# Side-chain replacements in a minibinder against PTS sugar transporter subunit IIA

The target is PTS sugar transporter subunit IIA from Leptotrichiaceae.

Target sequence: MKKITDYLKVETVNLNLEAKDKKAVLKELFEQLQNSSEITDKSKCYEDLLEREKLGSTGIGEGFAIPHAKSDFVKELIMTVGISKNPIEYDAVDGKPVNIFFMFLSPNELSQEYLILLAKISRFIREPNFKSELLSAKSKEEIAEILLSKEED

Starting binder: SEERIRELYRRLLRGIDELPADMLRALAEAIVEFKAKNGPDIDAASPEARRELLREGDRIVQKALDRYQELEAQAAENVRRELAQ

All structures and binding outcomes here are computed predictions, not measurements.

## The target loops at E62 and P128

If K35→F is made in the binder's first helix, binding is likely to be far poorer than for the reference, the best design so far and here the starting binder. The lysine packs against target E62 and forms a salt bridge with it, whereas the mutant has no reliably modelled pose. An uncharged ring probably suits this acidic neighbour poorly.

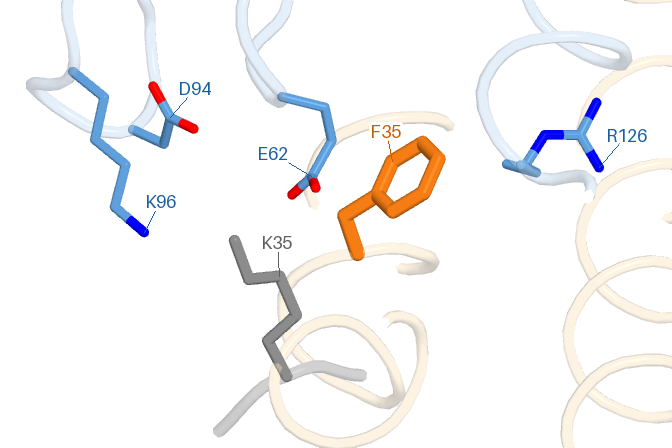
K35→F laid onto the reference pose near target E62, D94, K96 and R126, with the old side chain gray, the new one orange and target residues blue. These views use one predicted model apiece and draw its polar contacts as dashes; the text counts only contacts that most of the models share.

With D43→N swapped into the first helix, the binder is predicted to bind much like the reference. Both side chains rest against target P128, suggesting that this contact needs no negative charge. D43 is retained.

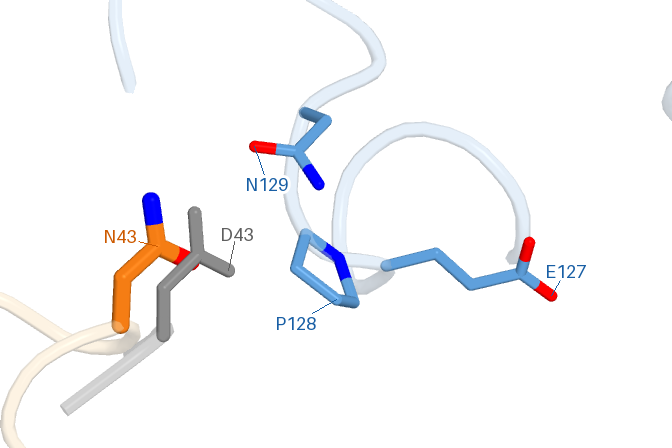
D43→N beside target E127, P128 and N129.

## The target helix ending at R126 and the loop beyond

The predicted effect of V61→W, in the binder's second helix, is neutral. Valine touches target A119, and tryptophan also reaches L118 and S122. Binder M23, however, loses its packing on target L115 and L118, so gains and losses may cancel. The reference is unchanged.

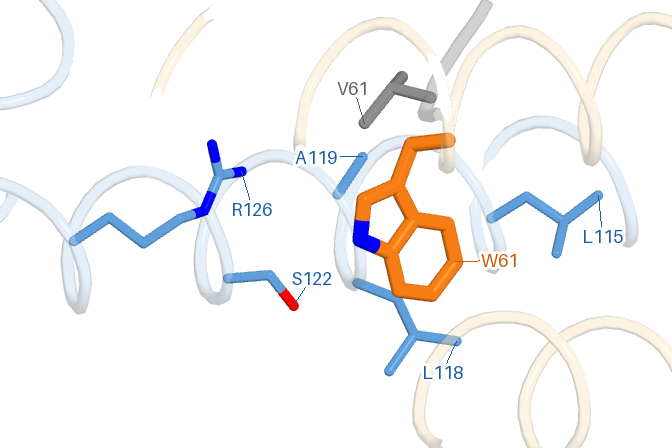
V61→W facing target L115, L118, A119, S122 and R126.

If L27→V is made in the first helix, binding is expected to improve. Leucine only grazes target S122 and R126, and valine grazes just S122, so direct contacts do not explain the gain. The binder shifts, bringing its A21 onto target L55 and its L24 onto target T58 and I66, while giving up some packing on target L110, Y114 and L115. The shorter side chain may let the helix seat more favorably. This mutant becomes the reference.

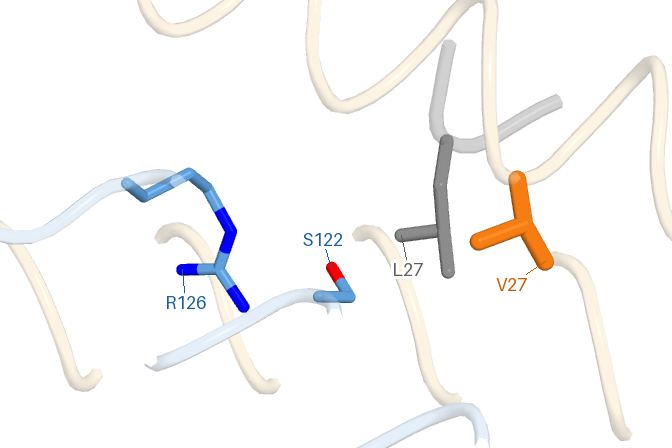
L27→V near target S122 and R126.

Swapping in L54→Y, in the second helix, gives a far weaker binder by prediction. Leucine packs against target R123, R126 and E127 and makes a backbone hydrogen bond with R126. No dependable pose emerges with tyrosine, whose rigid, polar-tipped ring may not fit among these side chains.

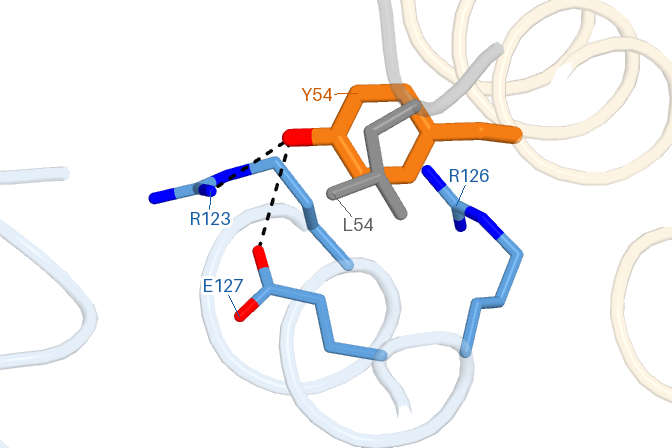
L54→Y among target R123, R126 and E127.

The computed effect of R50→M, one helical turn earlier, is a large reduction in binding. Arginine lies against target P128, and the methionine mutant cannot be placed with confidence. Methionine should also be able to pack on a proline, so that contact alone does not explain the loss.

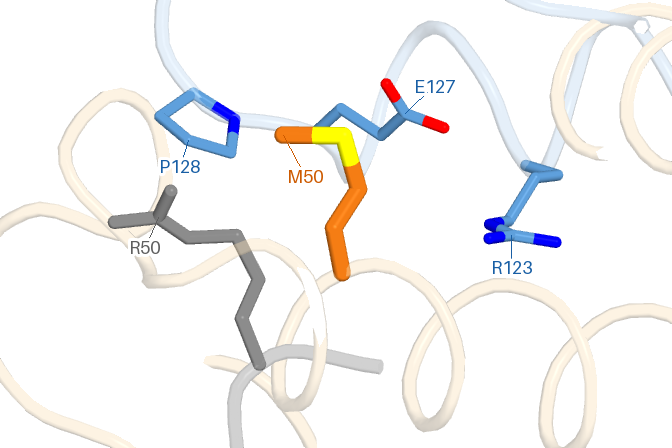
R50→M laid onto the reference pose near target R123, E127 and P128.

## The hydrophobic patch at target I60 and the R126 flank

If L24→F is made in the first helix, binding is likely to be better. Leucine sits on target T58, I60, I66 and L118. Phenylalanine keeps these contacts and adds target H68, while binder I31 gains packing on target I60. The broader ring appears to cover this largely nonpolar patch more fully. The mutant, carrying V27 and F24, is the new reference.

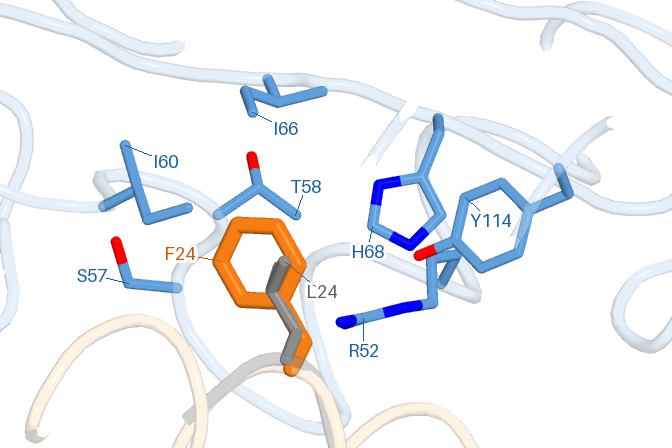
L24→F near target T58, I60, I66, H68 and Y114.

With L54→Y swapped into this updated reference, the binder is again predicted to be far weaker. The leucine has the same contacts with target R123, R126 and E127 as before, and the mutant again lacks a credible pose. F24 does not compensate.

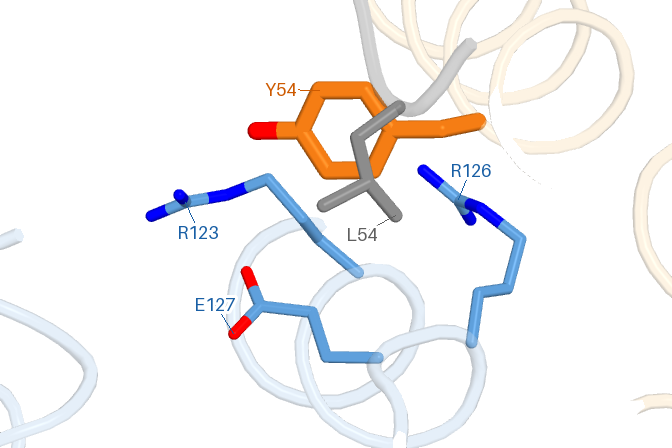
L54→Y in the F24 background, beside target R123, R126 and E127.

The predicted effect of A28→W, in the first helix, is a steep drop in binding. Alanine rests on target I60 and V93, and tryptophan additionally reaches I66, I121, S122 and I125. Yet the binder moves, separating its M23 from target L115 and its F24 from target L118. The bulky ring probably makes its extra contacts at the expense of the surrounding fit.

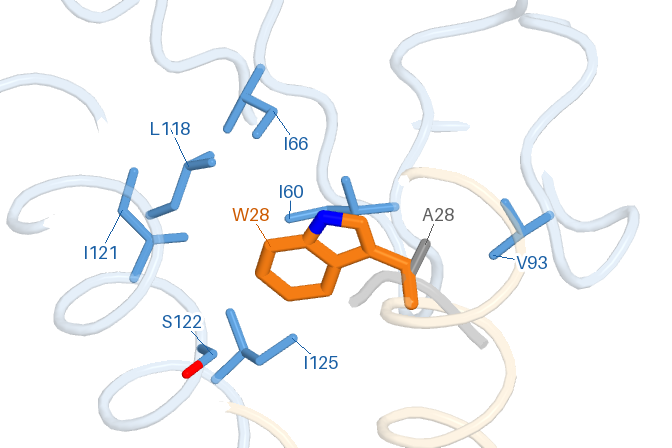
A28→W among target I60, I66, V93, I121, S122 and I125.

If I31→Y is made one turn further along, binding is expected to be much poorer. Isoleucine packs on target I60 and S122, but the tyrosine mutant has no trustworthy placement. The site may lack room for a long ring, or a partner for its hydroxyl.

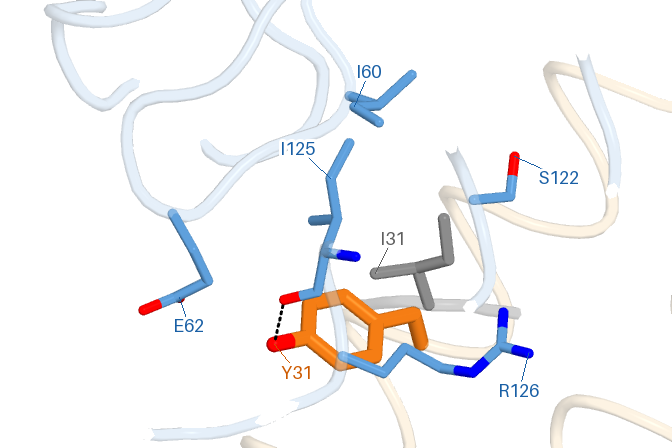
I31→Y near target I60, E62, S122, I125 and R126.

Swapping in L54→H leaves the binder far weaker in the prediction. Histidine still touches target R126 but loses the backbone hydrogen bond and the packing on R123 and E127. Binder R50 also leaves target P128. Together with the tyrosine mutants, this suggests that the site prefers an aliphatic side chain to a ring bearing polar groups.

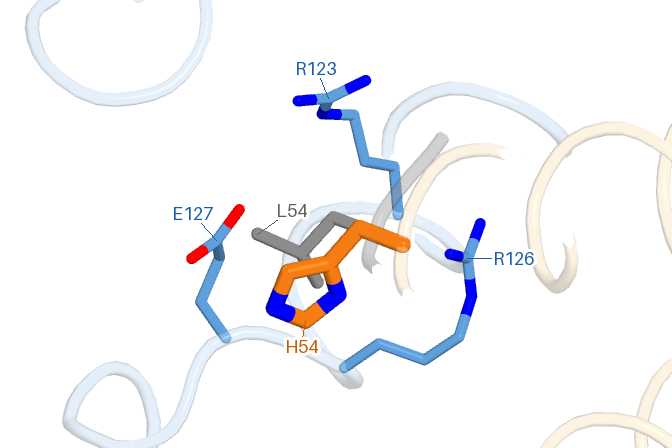
L54→H among target R123, R126 and E127.

The effect of R50→H on modelled binding is a large reduction. Histidine preserves the contact with target P128, but the pose shifts. Binder F24 loses target T58 and binder V27 loses target L118, although binder P20 and M23 now reach L118. Since methionine also fares badly, arginine's length or charge may matter in a way its direct contacts do not reveal.

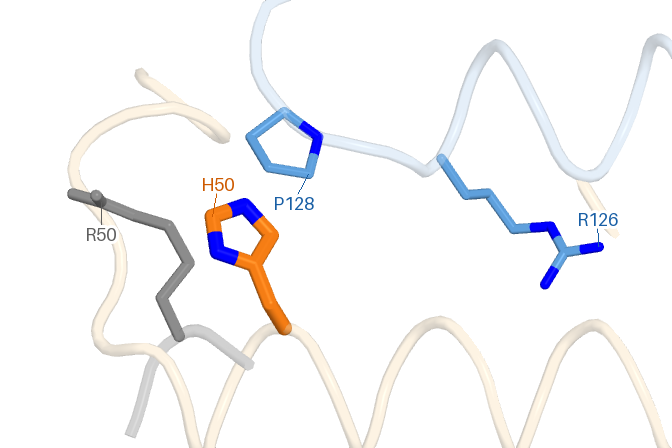
R50→H near target R126 and P128, with the reference binder laid onto the mutant's pose.

## The polar site at target H68 and the interface edges

If P20→D is made in the first helix, binding is likely to be far better. Proline only packs against target E109 and L110. Aspartate instead forms a salt bridge with target R52 and hydrogen bonds with target H68 and Y114. Binder Y9 gains a hydrogen bond to target D72, and binder D17 packs on target R52, though some packing on target L115, L118 and S122 is lost. A carboxylate plausibly suits this cluster of hydrogen-bond donors, and removing proline may also ease the helix backbone. D20 joins V27 and F24 in the reference.

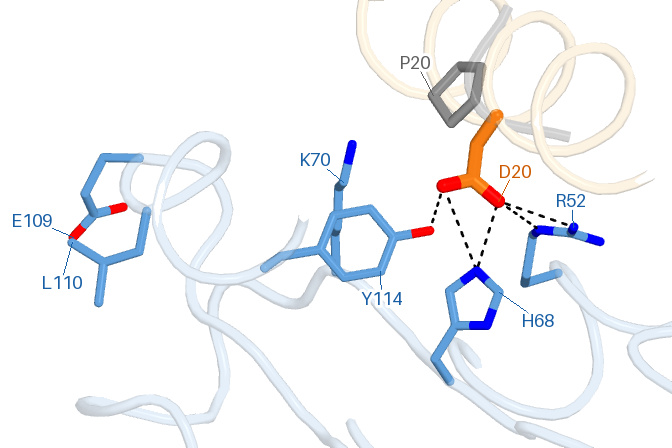
P20→D near target R52, H68, K70, E109, L110 and Y114.

With E72→K swapped into the second helix, predicted binding stays close to that of the reference. Either side chain hydrogen bonds to target S111, whose hydroxyl can both donate and accept, which may explain the tolerance of reversed charge. Target K70 exchanges a hydrogen bond with binder Y68 for a salt bridge with binder D17. The binder keeps E72.

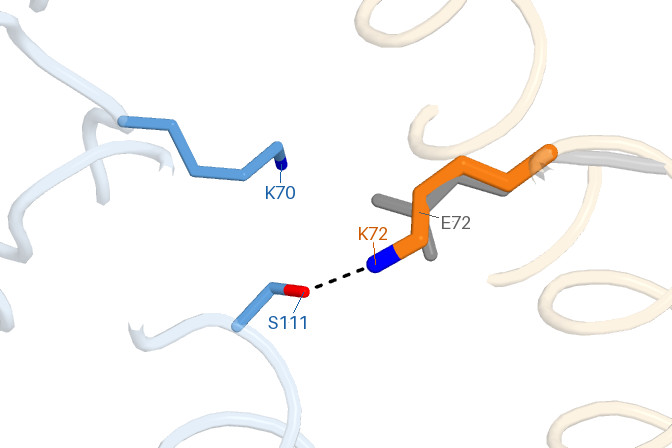
E72→K beside target K70 and S111.

The computed effect of F34→Q, in the first helix, is a sharp reduction in binding. Phenylalanine packs on target R126, while glutamine makes no lasting contact with the target. Far along the same helix, binder Y9 loses target D72 and binder D17 loses target R52. An aromatic face pairs well with arginine and may help hold the whole helix in position.

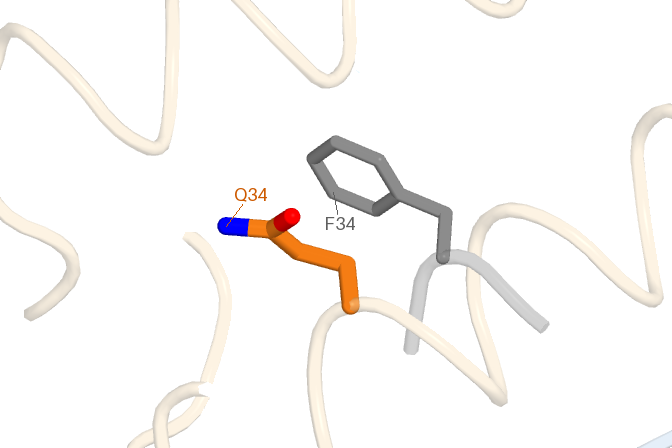
F34→Q, with the reference binder laid onto the mutant's pose and no target residue near enough to be drawn.

If E18→D is made in the first helix, binding is likely to be comparable. Glutamate packs on target L55, which the shorter aspartate only brushes, so this contact seems to contribute little. E18 stays.

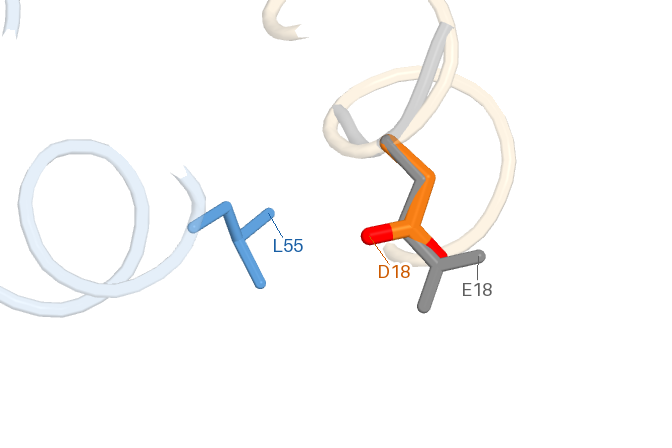
E18→D beside target L55.

## The interface as a whole

The best design carries P20→D, L24→F and L27→V. It has a confidently modelled interface and is predicted to bind far better than the starting binder.

Final binder: SEERIRELYRRLLRGIDELDADMFRAVAEAIVEFKAKNGPDIDAASPEARRELLREGDRIVQKALDRYQELEAQAAENVRRELAQ

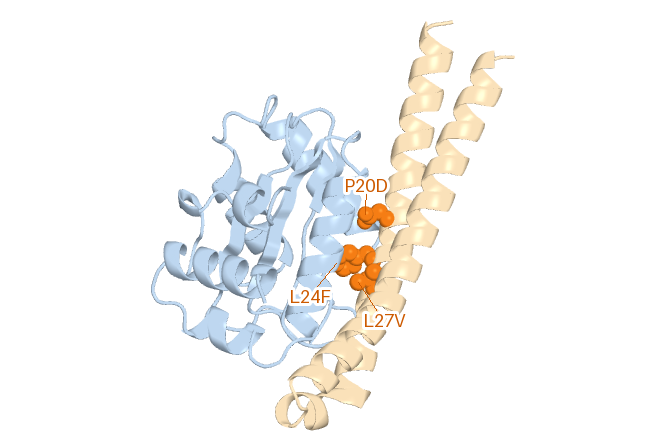
The final complex, with the target pale blue, the binder pale orange and the side chains that differ from the start as orange spheres.

The predictions favor a binder that pairs a polar anchor with closely fitted hydrophobic packing. Aspartate at binder position 20 engages target R52, H68 and Y114, and phenylalanine at 24 covers target T58, I60, I66 and L118. Compact nonpolar side chains suit the next binder positions: valine at 27, alanine at 28 and isoleucine at 31.

Around target R126, the predictions favor keeping binder F34 and L54, along with binder K35 beside target E62 and binder R50 beside target P128. Binder positions 18, 43, 61 and 72 each tolerate the replacement tried, without predicted gain. The changes to avoid are bulky rings at binder positions 28 and 31, polar rings at 54, loss of the aromatic ring at 34, and loss of the long basic side chains at 35 and 50.